The target is the bacterial small ribosomal subunit protein bS20.

Target sequence: MARKNLSALKRVRQSEKRRLRNQAWKSRIKTFTKKVEAAIQANNPDEAQQMLKEAIRVICKASSKGVIHKNTASRKISRLTRKVNEAFKSEAA

Starting binder sequence: SPEEEEQDRRMINFLLEAVKGMYPEADREDVEEAFKIMKEEKDWGIGIDLFWEAIERIAEEKRAAAQ

The predicted pose of the binder on its target:
């Protein structure tokens, strides 16, 4: 009886901890996504490529921790990569 | 599995798009090889660092060979 109640309390605490961690990772993805977009707006291809590399790194880390599904990670990477490549086509040639 | 193979193929295509913009010396075969290294690390957080390290080394070697 008491041990089953303690297990339920532990599951609730672990669920809340996981939710906060997941939110922190999702916020980090947004931060680096905005950095990529800002570098595009500043017409700075070197900065945009560097920030794209960092954003891909953060997205992959979030995927490895189960925060986002691999399919979601792939779509986010694809969208950001296309934004950079379309903004600076001469760099892709 | 067929679903995993298709997911890998899509991911390779997307990484190739990024690599071409950053490291034009690297080709699809280089990306596929670097992705193998990444895939062997079941943790994509570690694997992605190994992927970029391999691509950067390949690009540097190809740039040096062209000089």
């Amino acid at each position: 009886m008491a041990r089953k109640n303690l297990s339920a309390l532990k599951r609730v605490r672990q669920s809340e901890k996981r939710r906060l961690r997941n939110q922190a990772w999702k916020s980090r993805i947004k931060t680096f996504t905005k950095k990529v977009e800002a570098a595009i707006q500043a017409n700075n291809p070197d900065e945009a490529q560097q920030m794209l590399k960092e954003a891909i790194r953060v997205i992959c880390k979030a995927s490895s921790k189960g925060v986002i599904h691999k399919n979601t990670a792939s779509r986010k990477i694809s969208r950001l990569t296309r934004k950079v490549n379309e903004a600076f086509k001469s760099e892709a040639a | 599995s067929p679903e995993e193979e298709e997911q890998d193929r899509r991911m390779i295509n997307f990484l190739l798009e990024a690599v071409k913009g950053m490291y034009p010396e690297a080709d699809r075969e280089d990306v596929e090889e670097a992705f193998k290294i990444m895939k062997e690390e079941k943790d994509w957080g570690i694997g992605i660092d190994l992927f970029w390290e391999a691509i950067e080394r390949i690009a540097e070697e190809k740039r040096a060979a062209a000089q």

All structures and binding changes described here are computational predictions, not experimental observations.

## Variant 1: G45A

With G45A, in the binder's third helix, computed binding goes down relative to the starting design, which serves as the reference until a variant improves on it. G45 lightly brushes target C60, K61 and S64, and the alanine variant has no reliable placement on the target. There may be too little room here for even a methyl group.

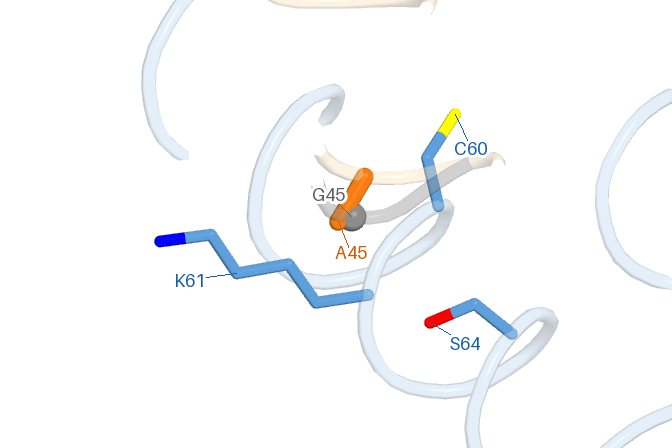
G45A beside target C60, K61 and S64, with the old side chain in gray, the new one in orange and target residues in blue. Only one of the repeated predictions is pictured each time, with dashes for its possible hydrogen bonds; the text counts only contacts that most of the models share.

## Variant 2: D43A

D43A, in the loop before the binder's third helix, sends computed binding sharply down. In the reference, D43 hydrogen-bonds to target S64. Alanine has neither the hydrogen-bonding side chain nor the negative charge, either of which could matter beside this basic surface, and the modelled complex becomes uncertain. D43 stays.

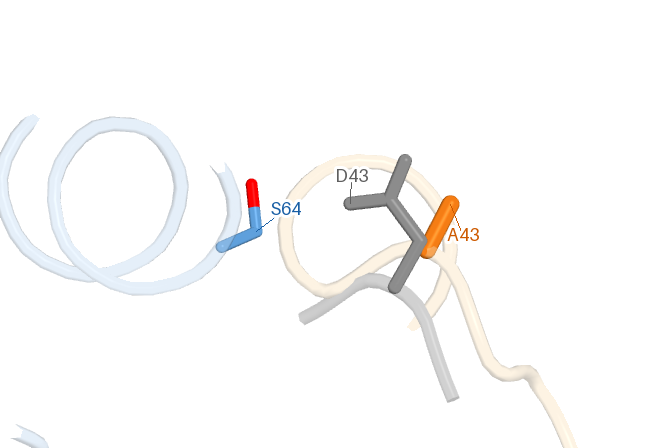
D43A near target S64, with the variant laid onto the reference pose.

## Variant 3: D49S and E56D

When D49S and E56D are combined in the binder's third helix, computed binding goes down a long way. D49 forms a salt bridge with target R57, and E56 with target K53. Serine removes a charge, while aspartate keeps one on a shorter arm. No dependable complex is predicted, and the loss cannot be assigned to either substitution alone.

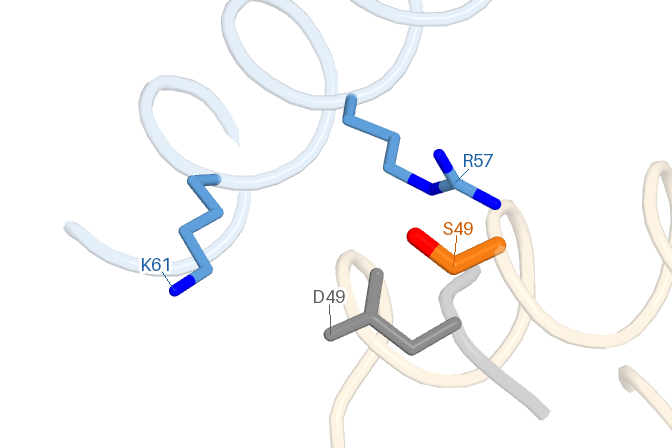
D49S with target R57 and K61.

## Variant 4: E56N

Computed binding goes down with the single substitution E56N. Neutral asparagine cannot reproduce the salt bridge from binder E56 to target K53, and the variant's position on the target is unclear. Charge, reach or both probably matter at this site, so the reference keeps its glutamate.

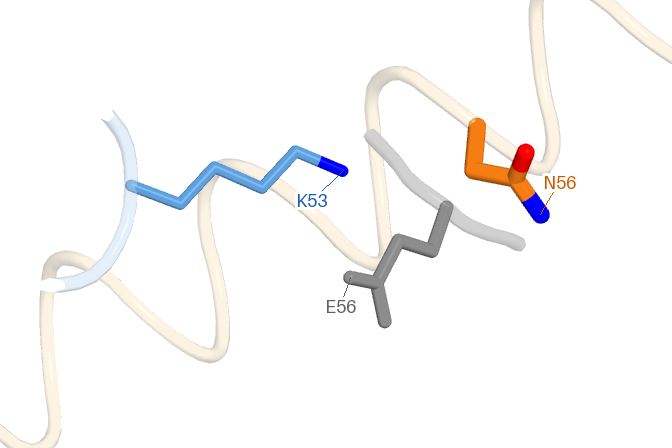
E56N with target K53.

## Variant 5: A18T

A18T, in the binder's first helix, brings computed binding down. A18 only grazes target I56 and T81. Threonine adds a polar, branched side chain that may crowd this spot and is also less suited to a helix, although the predicted complex is too uncertain to separate these explanations. Alanine is retained.

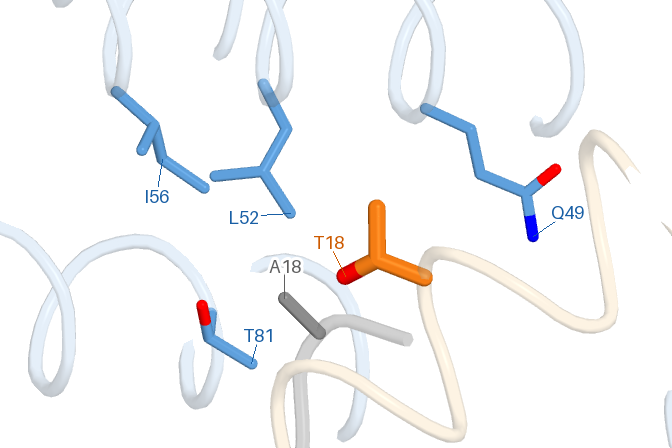
A18T among target Q49, L52, I56 and T81.

## Variant 6: W44F and G45A

Pairing W44F with G45A at the start of the binder's third helix drives computed binding far down. W44 rests against target C60 and K70 in the reference, with G45 close to the surface beside it, whereas the variant finds no convincing fit. The drop exceeds that of G45A alone, which suggests that the smaller ring adds a cost, at least next to alanine.

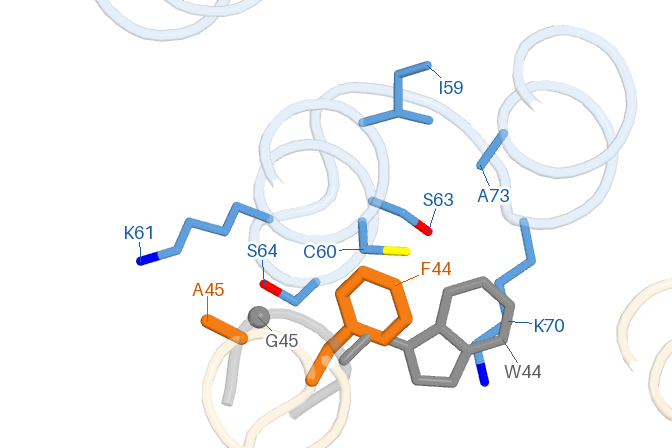
W44F and G45A overlaid on the reference pose, with target residues including C60, K61, S64 and K70.

## Variant 7: M11R

With M11R in the binder's first helix, computed binding goes down steeply. M11 lies against target S74 and I77, but the arginine variant cannot be placed with confidence. A likely reason is that a flexible nonpolar side chain suits the isoleucine, while a positive charge is unwelcome there and among the target's many lysines and arginines.

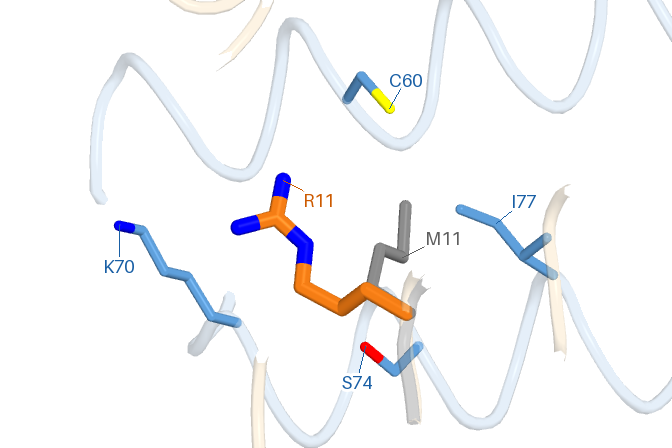
M11R superimposed on the reference pose, with target C60, K70, S74 and I77.

## Variant 8: Y23F and G45N

Y23F, in the loop after the binder's first helix, comes together with G45N, and computed binding goes down markedly. Phenylalanine lacks the hydroxyl that probably supplies the hydrogen bond from Y23 to target K53. Asparagine adds bulk near target C60, K61 and S64, where alanine is already unfavorable. Either could contribute, and there is no trustworthy structure to distinguish them.

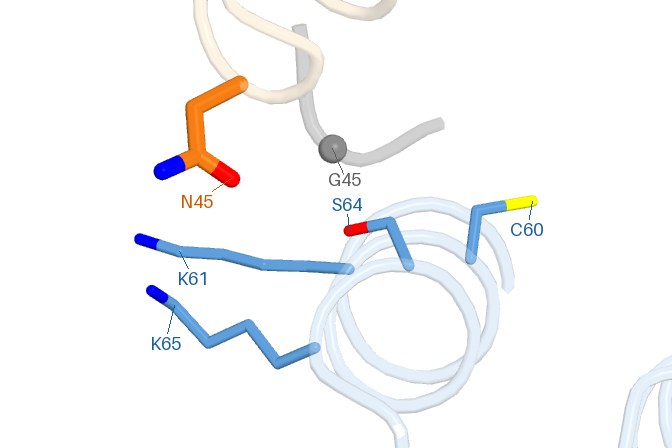
G45N with target C60, K61, S64 and K65.

## Variant 9: I48F

Computed binding goes far down for I48F, in the binder's third helix. I48 sits against target I56, R57 and C60, and with phenylalanine the binding mode is no longer well defined. Both side chains are hydrophobic, so the size or shape of the rigid ring is the likelier problem. The starting design remains the reference.

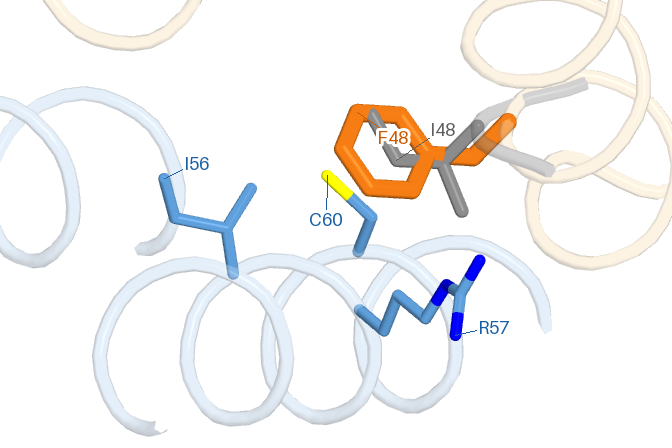
I48F facing target I56, R57 and C60.

## Variant 10: K20R

With K20R, late in the binder's first helix, computed binding goes up strongly, and this variant becomes the reference. Lysine and arginine both make only glancing contact with target A92. Elsewhere, binder W44 gains a backbone hydrogen bond to target S64, while binder D43 loses its hydrogen bond to that serine and binder Q7 eases away from target K70. These contacts do not explain so large a gain.

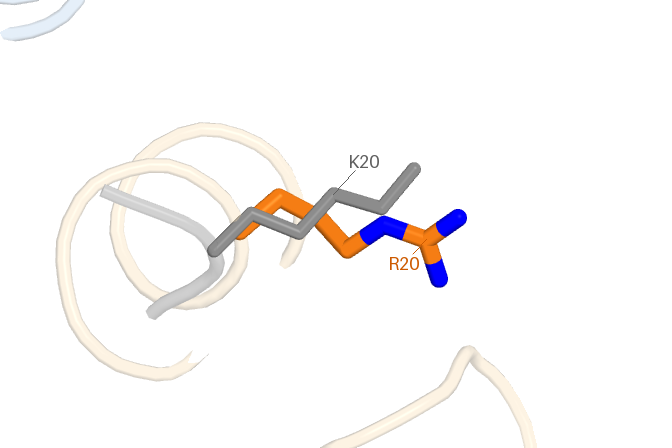
K20R, with no target residue close enough to be drawn.

## Variant 11: E17M and M22N

E17M and M22N, both in the binder's first helix, take computed binding down from the K20R reference. E17 has a salt bridge to target R82 and a backbone hydrogen bond to target N85; methionine instead leans on target T81, N85 and A92. M22 spans target Q49, L52 and K53, whereas asparagine holds only Q49, touching it and hydrogen-bonding to its backbone.

Nearby contacts also shift: binder A18 now meets target L52, and binder G21 loses its backbone hydrogen bond to target Q49. The new contacts apparently do not repay the lost charge pairing and nonpolar coverage, though the two substitutions cannot be judged separately.

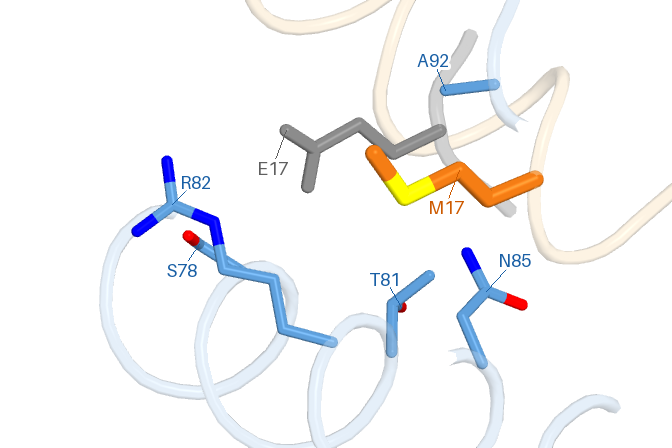
E17M with target S78, T81, R82, N85 and A92.

## Variant 12: E29K

E29K, in the binder's second helix, leaves computed binding essentially unchanged. Neither glutamate nor lysine makes a lasting contact with the target, which may be why the charge reversal is tolerated. The reference stays as it is.

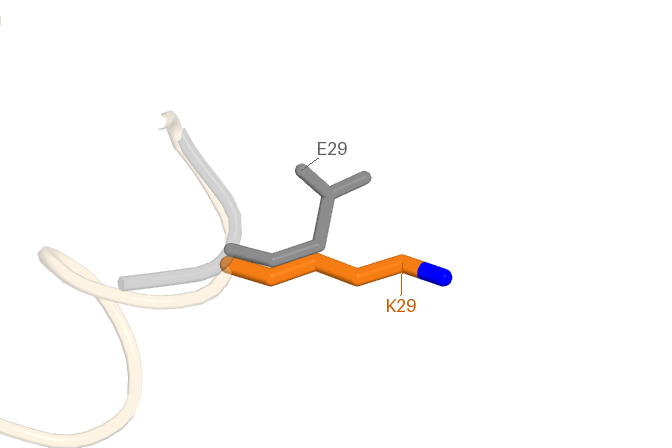
E29K, with no target residue near enough to show.

## Variant 13: Q7A and Y23L

Computed binding goes down sharply when Q7A, in the binder's first helix, accompanies Y23L. Q7 only skims target H69, K70 and N71, while Y23 both lies against target K53 and hydrogen-bonds to it. Neither replacement keeps a stable contact. The hydrogen bond to target S64 also passes from binder W44 back to D43. Tyrosine has the more substantial contacts to lose, but its share of the drop is not isolated.

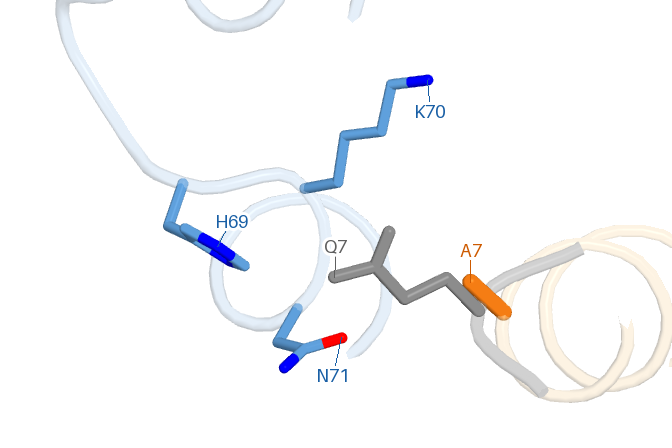
Q7A with target H69, K70 and N71.

## Variant 14: E40K

E40K, in the binder's second helix, pushes computed binding far down. E40 has no persistent target contact, and the variant yields no reliable complex, so direct contacts do not explain the result. One possibility is that reversing this particular charge weakens longer-range attraction to the positively charged target.

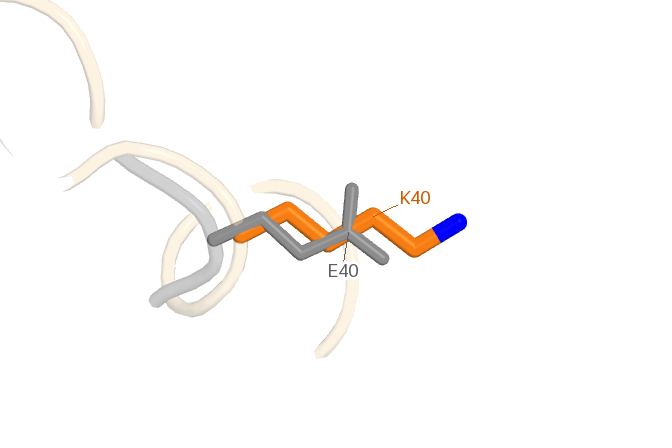
E40K laid onto the reference pose, with no target residue close enough to be drawn.

## Variant 15: D49Y

With D49Y, computed binding goes down by a wide margin. The salt bridge from binder D49 to target R57 is not available to a bulky, neutral tyrosine, and the variant's placement is uncertain. Together with the earlier variant containing D49S, this points to a preference for negative charge opposite the arginine.

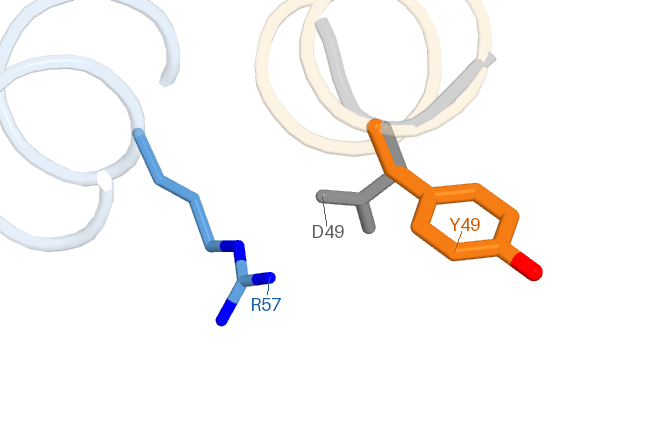
D49Y and target R57, with the variant overlaid on the reference pose.

## Variant 16: E17N and W44Q

Combining E17N with W44Q sends computed binding steeply down. Asparagine removes the charge that pairs binder E17 with target R82. Glutamine removes the broad ring of binder W44, a residue that contacts target C60 and makes a backbone hydrogen bond to target S64. No clear binding mode remains, and either loss could be responsible.

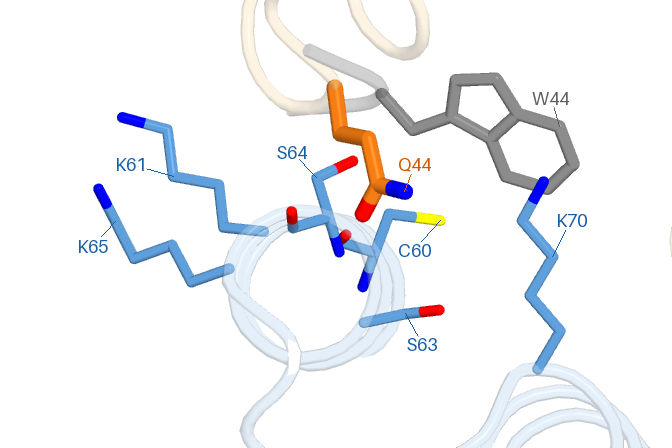
W44Q on the reference pose, with target residues including C60, K61, S64 and K70.

## Variant 17: R10K

Computed binding goes down with R10K, in the binder's first helix. R10 makes slight contact with target N71, whereas lysine has no steady partner, and binder M11 loses its packing against target S64. Binder D43 gains a hydrogen bond to target S64, and target K61 gains a backbone hydrogen bond with binder G45 and a salt bridge with binder D49. These mixed changes offer no simple explanation, though a looser first helix may outweigh the additions.

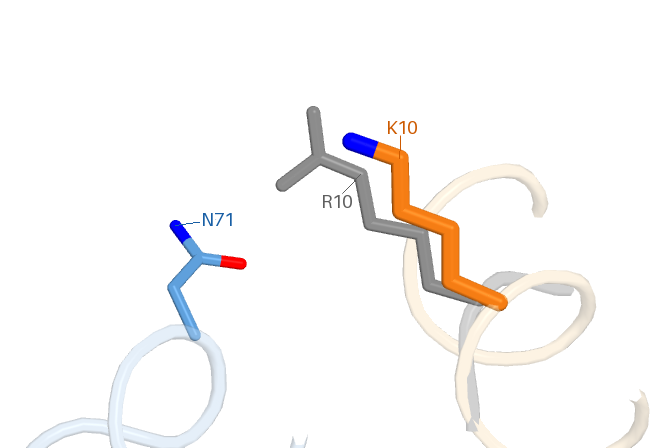
R10K with target N71.

## Variant 18: E29K and I48A

When E29K is paired with I48A, computed binding goes up, and both substitutions join K20R in the reference. Binder K29 stays out of steady contact. Where I48 touches target I56, R57 and C60, alanine keeps only R57, and binder W44 now settles against target S64.

E29K alone is neutral on the same background, so I48A probably supplies the gain. Given the drop with I48F, the inference is that space is tight here and a small side chain lets the helix seat better.

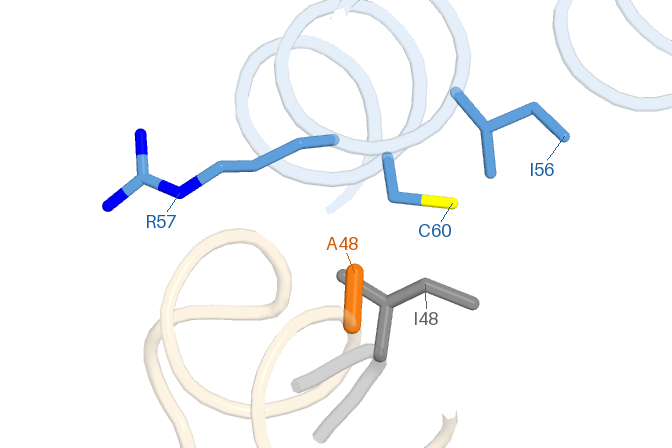
I48A facing target I56, R57 and C60.

## Variant 19: F14A

With F14A, in the binder's first helix, computed binding goes up by a large margin, and the substitution is carried forward. F14 rests on target S74 and S78; alanine keeps both and also reaches target I77. Binder M11 adds contact with target A73 and a backbone hydrogen bond to target S74, while binder E17 gains a hydrogen bond to target S78. Removing the ring plausibly allows the binder and target helices to approach more closely.

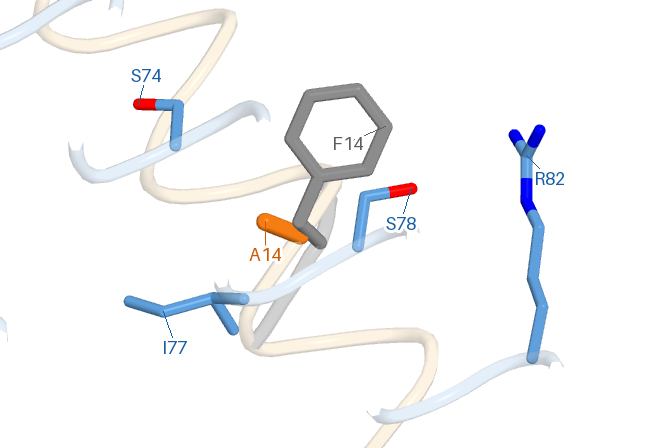
F14A with target S74, I77, S78 and R82.

## The resulting design

The best design overall carries F14A, K20R, E29K and I48A. Its computed binding is far above that of the starting design, and its interface is predicted with confidence.

Final binder sequence: SPEEEEQDRRMINALLEAVRGMYPEADRKDVEEAFKIMKEEKDWGIGADLFWEAIERIAEEKRAAAQ

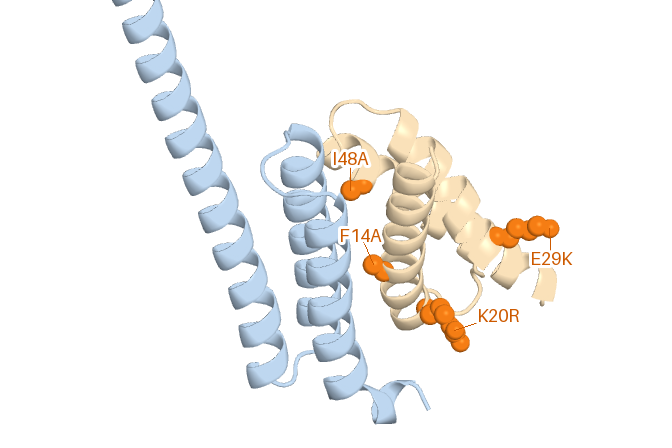
The whole final complex, with the target in pale blue, the binder in pale orange and the side chains that differ from the start as orange spheres.

## What the target wants from a binder

The predictions favor acidic side chains opposite the target's basic ones. In the final model, binder E17, D43, D49 and E56 pair with target R82, K61, R57 and K53, respectively. Every variant that neutralizes one of these has lower computed binding, although E17 is only changed alongside other residues.

Large nonpolar and aromatic residues carry much of the remaining interface. Binder M11 covers target A73, S74 and I77; binder M22 covers target Q49, L52 and K53; and binder W44 covers target C60, S64 and K70. Binder Y23 and W52 both lie against target K53, with the tyrosine also hydrogen-bonding to it.

Where the helices meet closely, the predictions favor small binder residues: alanine at 14, 18 and 48, and glycine at 45. They also prefer arginine to lysine at binder positions 10 and 20, and glutamate to lysine at 40, for reasons the contacts leave open, while position 29 accepts either charge. The changes they disfavor are added bulk at the tight positions, a positive charge at 11, loss of the acidic partners and, on evidence from paired substitutions only, replacement of binder M22, Y23 or W44.